User: The target is an SGTA homodimerisation domain-containing protein from Agaricomycetes: MSNKQRLVLSVIDFLNQSLEDGTVSQDDKESLEVAIQCIGEAFAVDPSDSAQREKLSIQPATLQNVFDVFLKTREKVGGVSPSAAPLTPVKPVAPSAEDKAKAEKFKAEGNAQMSAKQYDKAIDAYTKAIAVDPTNPVYYSNRAAAYSSKEEHQEAIFDAEKAIEVDSSFVKAYHRLG

The starting minibinder has 77 residues: SVEMLKRILEKIYREAEAEVRRLERQIREVERQMAKIPDKNSPEWKALKKELLMLMLQAAHARKMMRRAKRLLKIAN

Backbone model:
Amino acid sequence: MSNKQRLVLSVIDFLNQSLEDGTVSQDDKESLEVAIQCIGEAFAVDPSDSAQREKLSIQPATLQNVFDVFLKTREKVGGVSPSAAPLTPVKPVAPSAEDKAKAEKFKAEGNAQMSAKQYDKAIDAYTKAIAVDPTNPVYYSNRAAAYSSKEEHQEAIFDAEKAIEVDSSFVKAYHRLG
Amino acid sequence: SVEMLKRILEKIYREAEAEVRRLERQIREVERQMAKIPDKNSPEWKALKKELLMLMLQAAHARKMMRRAKRLLKIAN
Repeated sequence: MSNKQRLVLSVIDFLNQSLEDGTVSQDDKESLEVAIQCIGEAFAVDPSDSAQREKLSIQPATLQNVFDVFLKTREKVGGVSPSAAPLTPVKPVAPSAEDKAKAEKFKAEGNAQMSAKQYDKAIDAYTKAIAVDPTNPVYYSNRAAAYSSKEEHQEAIFDAEKAIEVDSSFVKAYHRLG
Repeated sequence: SVEMLKRILEKIYREAEAEVRRLERQIREVERQMAKIPDKNSPEWKALKKELLMLMLQAAHARKMMRRAKRLLKIAN
């Protein structure tokens, strides 16, 4: 009744394999397991049902095999070469004394907005400070505080991670733990 | 400003932990309701299953926040 249900079973099998083969970080495995159940429910596909598997499975092929064959076929027929090889990444230029002074003005603006409990405006100001000097951990920790005051915890923890990352003393400790 | 980061991470950890406890309680209640419905094809059972899956996803997110905060607190100490 549905080539879509056959495709969905192949997607579920691919996602389950990805849980096991190191593709997915440990932090994201639980979320992906739940998402797989949501997909099965939405399409009425139960990957553990032997009768459904016999009816819907594309075995011995896998979605990965089919996709790989498609890519090989497209390369032969399409004839389009990839664009030029990537250039070496351009390292950010170290901020000048003028850039640091400009960033400190944005930080002061952000601090004033924090004191006024204007958290969205504080976030904007600290974001401008970061844009001018992305190497100062204080700007990230200040923005994390503003996000935390708004109960926006995902954004707050991201900025806490960035503050630790750009602070050279934490980078050494982090590598040793890791 | 290490102390400020520690306070933020501790707040995130505590609030995520409280959220997990709340969600686990809600999950147990939905599971109890589903157990009273013998027909797993009924619209009622399927509606509860959808609610259960949404709660489980929210709990997975909250637990991820707990793990991230705990990991960063180890570094800050």

Where does it sit?

Reply: Binder helix 1 lies along the target's S141 to F170 region. Helix 2 runs across the target's largely acidic D27 to E41 stretch and on to H153 through L177. All structures and binding effects here are computed, not measured in a laboratory.

User: Each round mutates the parent, the best binder so far. Should I expect R63->M with R67->H to boost binding?

Reply: No, a decline is predicted. These helix 2 arginines form salt bridges, R63 with target E30 and R67 with target D27, whose backbone it also hydrogen-bonds. M63 merely rests against E30, and H67 grazes D27. Removing positive charge beside acidic residues probably explains the loss.

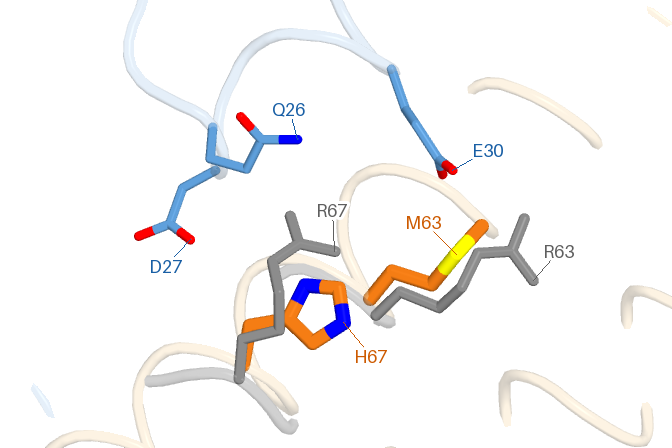
R63->M and R67->H near target D27 and E30, with old side chains gray, new ones orange and target residues blue. Dashes in these pictures mark polar contacts in a single prediction; the discussion ignores those that don't recur across predictions.

User: Might the M4->E, E15->D variant be expected to bind more poorly?

Reply: No; binding should be similar. In helix 1, M4 leans on target S141, whereas E4 only brushes target A145. D15 keeps the hydrogen bond to target H153 and nestles against it, but remains near the like-charged target E151. The parent stays.

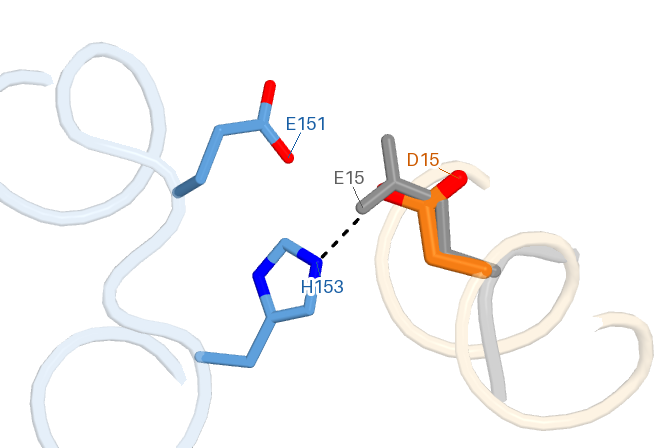
E15->D beside target E151 and H153.

User: Does the R71->K, I75->Y, A76->L variant bind more tightly than the parent?

Reply: No, predicted binding is essentially unchanged. At the end of helix 2, Y75 adds hydrogen bonds to the backbone of target F170 and Y174, and L76 reaches target I164. However, K71 trades a salt bridge with target D27 for contact with target L177. Gains and losses may cancel.

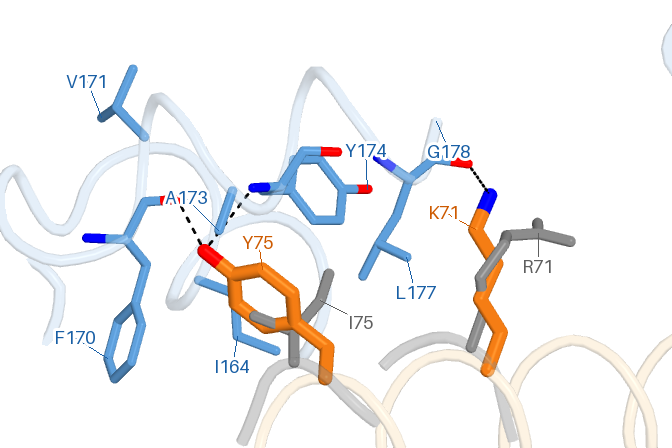
I75->Y and R71->K with target I164, F170, Y174 and L177.

User: If the binder carried M4->E and L53->R, would binding get stronger?

Reply: No, it is predicted to weaken. E4 again leaves target S141. In helix 2, R53 keeps leucine's contacts with target Q37, C38 and E41, adding a hydrogen bond to Q37 and a salt bridge to E41. The contacts don't explain the decline, though partly burying a charge could be costly.

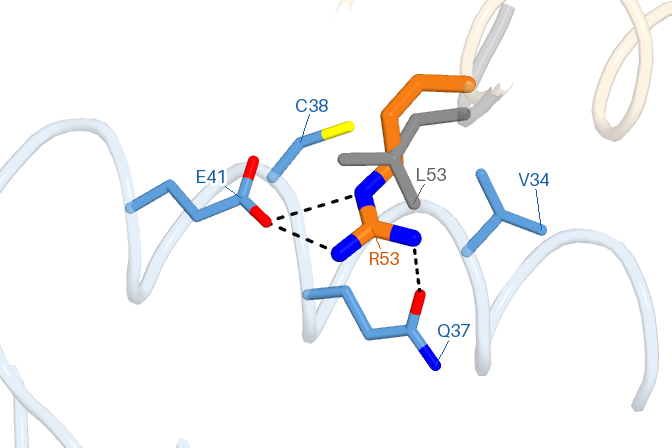
L53->R against target Q37, C38 and E41.

User: Do L5->H, L53->H and A76->V cost us anything?

Reply: Yes, some predicted binding is lost. H5 hydrogen-bonds to target S141 but leaves target A160, while binder K11 loses its bonds to target S148 and E151. H53 keeps leucine's partners, and V76 reaches target I164 and F170. Swapping leucines for more polar histidines may outweigh that gain.

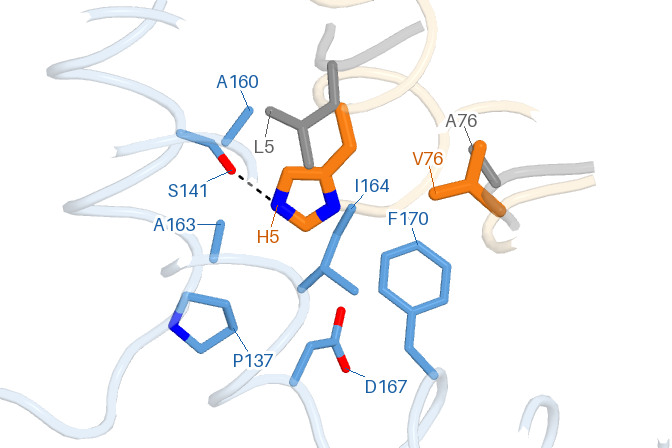
L5->H and A76->V around target S141, A160, I164 and F170.

User: Should I expect I12->V with M65->L to boost binding?

Reply: No, expect no change. V12 in helix 1 keeps target H153 but withdraws from target A156 and I157. L65 in helix 2 holds target H153 and Q154, also releasing I157. Somewhat shorter hydrophobic side chains seem tolerated here.

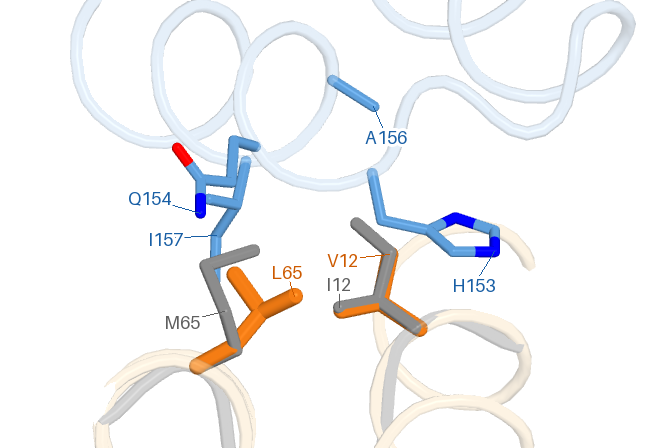
I12->V and M65->L facing target H153, Q154, A156 and I157.

User: Might M4->E with M65->L be expected to bind more poorly?

Reply: No; similar binding is predicted. This time L65 retains all of methionine's partners, target H153, Q154 and I157. E4 leaves target S141 and just skims N142. Having appeared in two neutral variants, M4->E looks harmless, which points to L53->R for the earlier decline.

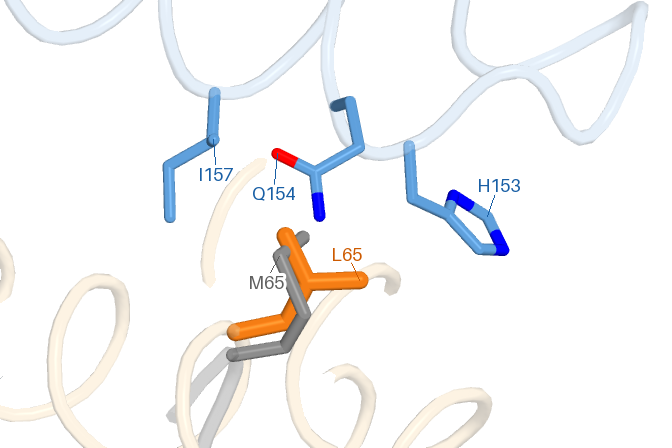
M65->L beside target H153, Q154 and I157.

User: Does the K11->Y, R67->D variant bind more tightly than the parent?

Reply: No, computed binding is about the same. K11 forms a salt bridge with target E151 and a hydrogen bond to the backbone of target S148. Y11 instead hydrogen-bonds to E151 and lies against target H153. D67 loses target D27 altogether. Either tyrosine compensates, or R67 matters less than its contacts suggest.

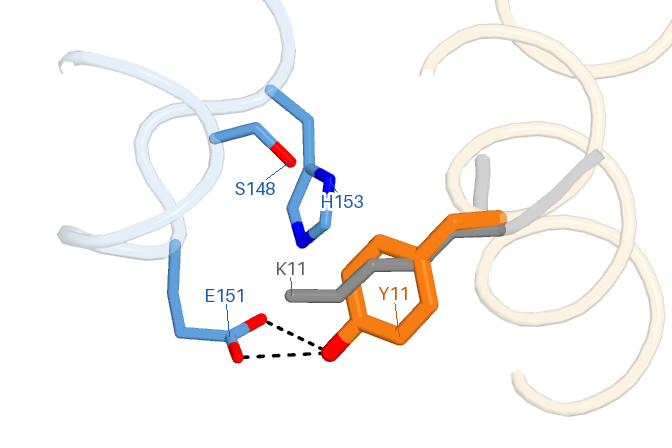
K11->Y near target S148, E151 and H153.

User: If the binder carried M54->I, would binding get stronger?

Reply: No, it should stay about the same. Neither side chain at this helix 2 position makes lasting contact with the target, so the swap has little to act on. The starting design remains the parent.

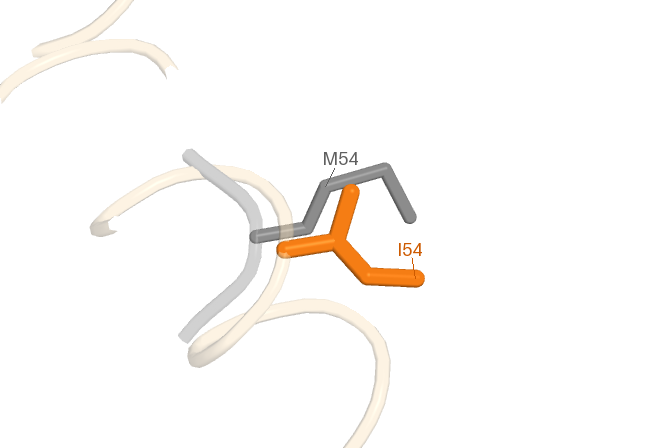
M54->I, with no target residue close enough to draw.

User: Do L57->W and H61->Q cost us anything?

Reply: No, they gain predicted binding. In the middle of helix 2, L57 hardly reaches target S31 and V34, while the larger tryptophan settles onto both. Q61 exchanges a glancing contact with target Q154 for a hydrogen bond to S31. Both plausibly secure a loosely held patch, though their shares can't be separated. This variant becomes the parent.

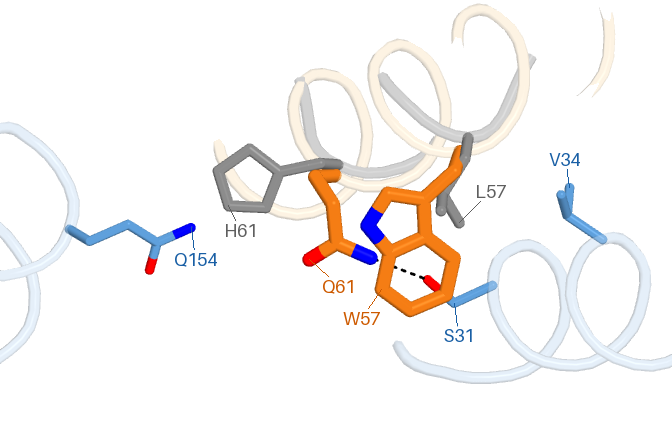
L57->W and H61->Q with target S31, V34 and Q154.

User: Should I expect L5->F, R67->F and R68->M to boost binding?

Reply: No, expect a steep decline. F5 keeps target S141 and A160 but loses A163. F67 gives up the bonds to target D27, and M68 loses the salt bridge to target E161 and most contact with target I157. Since an earlier variant tolerates losing R67, positions 5 and 68 are the likelier causes.

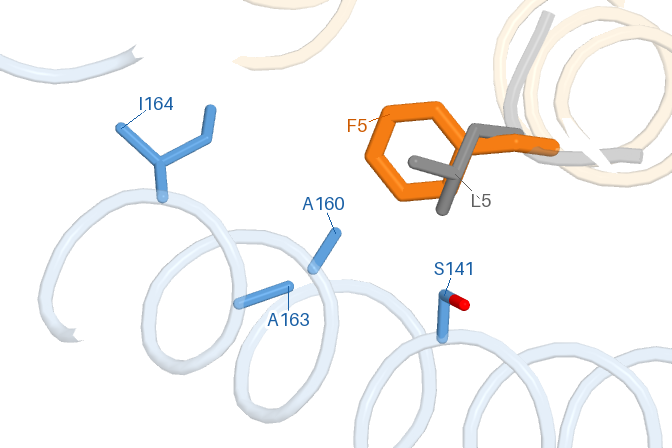
L5->F among target S141, A160, A163 and I164.

User: Might A76->L alone be expected to bind more poorly?

Reply: No; it should bind better. Alanine scarcely reaches target F170, whereas leucine covers both F170 and I164, probably shielding that hydrophobic surface from water. Its earlier companions, R71->K and I75->Y, may have masked the benefit, although the parent also differs now. L76 is carried forward.

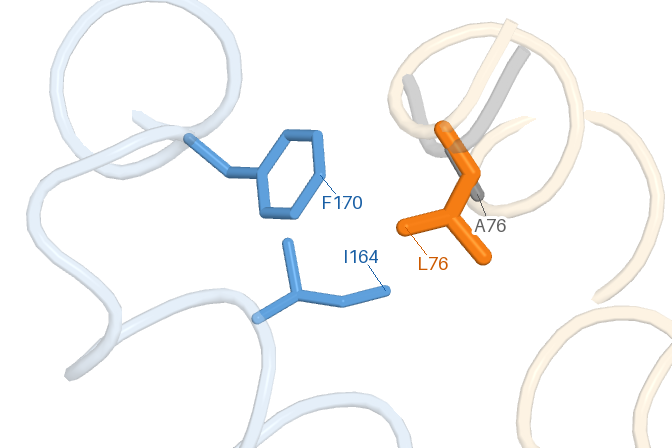
A76->L against target I164 and F170.

User: Does the I12->F variant bind more tightly than the parent?

Reply: No; predicted binding is much weaker. F12 still meets target H153 and I157 but loses A156. Nearby, binder L9 loses I157, and binder M65 loses H153 and Q154. The ring seems too bulky, displacing neighbours on both helices.

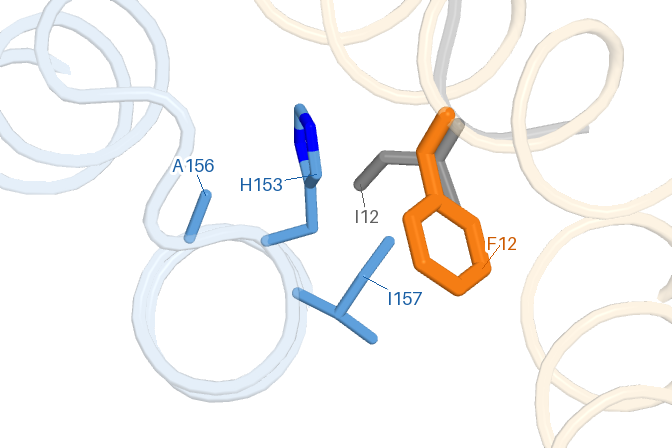
I12->F beside target H153, A156 and I157.

User: If the binder carried I12->A, E15->D and L72->S, would binding get stronger?

Reply: Yes, it is predicted to get stronger. A12 still touches target H153 and I157, and binder D15 and K11 now rest against H153 too. In helix 2, S72 surrenders most of leucine's contact with target I157, E161, I164 and Y174. Smaller side chains may let the helices seat better, but the contacts don't clearly explain the gain, and no mutation is isolated. All three join the parent.

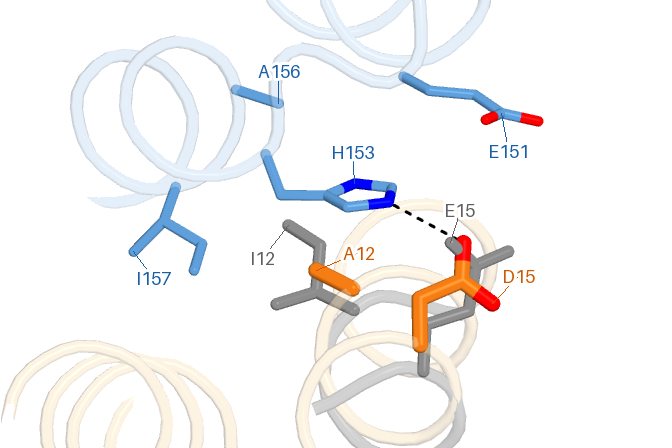
I12->A and E15->D near target E151, H153 and I157.

User: Do K49->L, I75->L and L76->D cost us anything?

Reply: Yes, the prediction is a loss. L49 in helix 2 still touches target E41. L75 keeps target I164 and gains a backbone hydrogen bond to target H175, but loses target F170. D76 abandons both I164 and F170. Uncovering that hydrophobic patch is the likely cause.

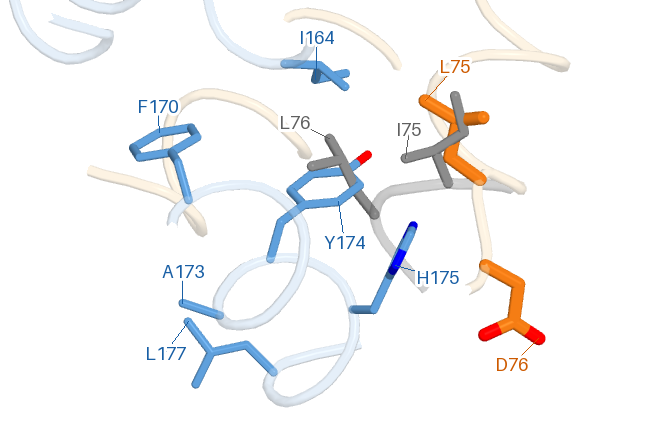
I75->L and L76->D around target I164, F170 and H175.

User: Should I expect L5->K to boost binding?

Reply: No, a large drop is predicted. L5 sits against target S141 and A160, while lysine makes only faint contact with them, A163 and I164. This mostly nonpolar site presumably offers its charge no partner. With the histidine and phenylalanine variants also faring worse, leucine's shape and hydrophobicity both seem to count.

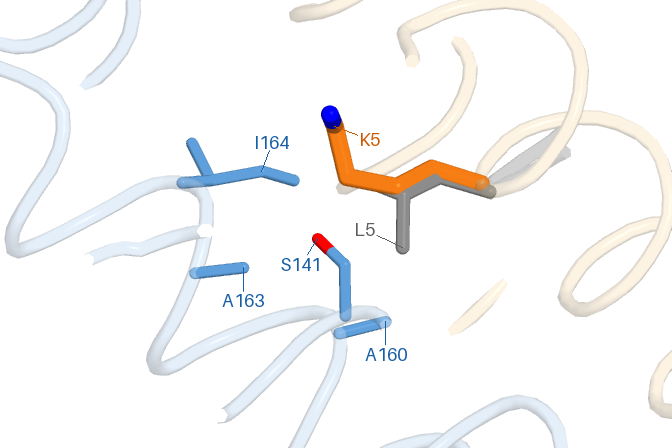
L5->K near target S141, A160, A163 and I164.

User: Might M65->A with R68->F be expected to bind more poorly?

Reply: Yes, far poorer binding is expected. A65 is too short to keep methionine's hold on target H153, Q154 and I157. F68 contacts target D27, giving up I157 and the salt bridge to target E161. Both steep declines involving R68 remove that bridge, though neither isolates it.

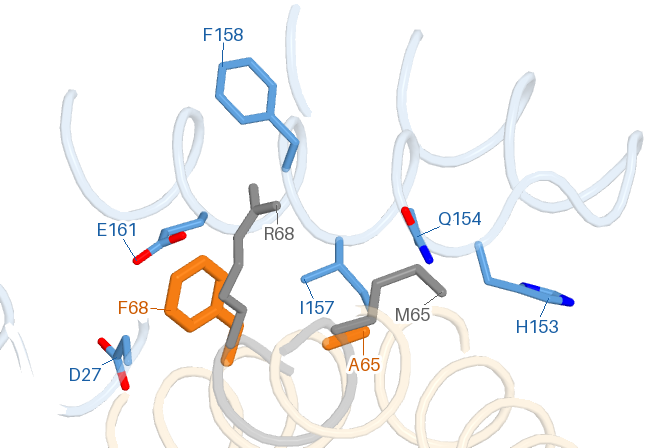
M65->A and R68->F with target D27, H153, I157 and E161.

User: Which design comes out best overall?

Reply: The one carrying I12->A, E15->D, L57->W, H61->Q, L72->S and A76->L. Its interface is modelled with confidence, and it is predicted to bind far better than the start: SVEMLKRILEKAYRDAEAEVRRLERQIREVERQMAKIPDKNSPEWKALKKELLMLMWQAAQARKMMRRAKRSLKILN

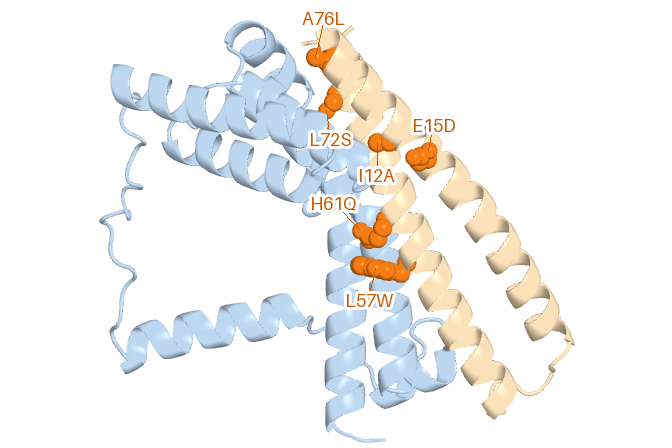
The final complex, with the target pale blue, the binder pale orange and side chains that differ from the start as orange spheres.

User: What does this target want from a binder?

Reply: The predictions favor well-fitted hydrophobic side chains. The clearest cases are binder L5 against target S141 and A160, and binder L76 over target I164 and F170, with I75 alongside. They also favor leucine at binder 53 by target Q37 and C38, methionine or leucine at 65 by target H153 and Q154, and W57 paired with Q61 around target S31 and V34. Binder position 12 suits a small or medium aliphatic residue.

For the target's acidic residues, the predictions favor keeping binder arginines, notably R68 at E161 and R63 at E30, though that evidence comes from combined mutations. Binder positions 4 and 54 appear forgiving. They disfavor lysine at 5 and phenylalanine at 12 and, less certainly, charged or polar residues at 53 and aspartate at 76.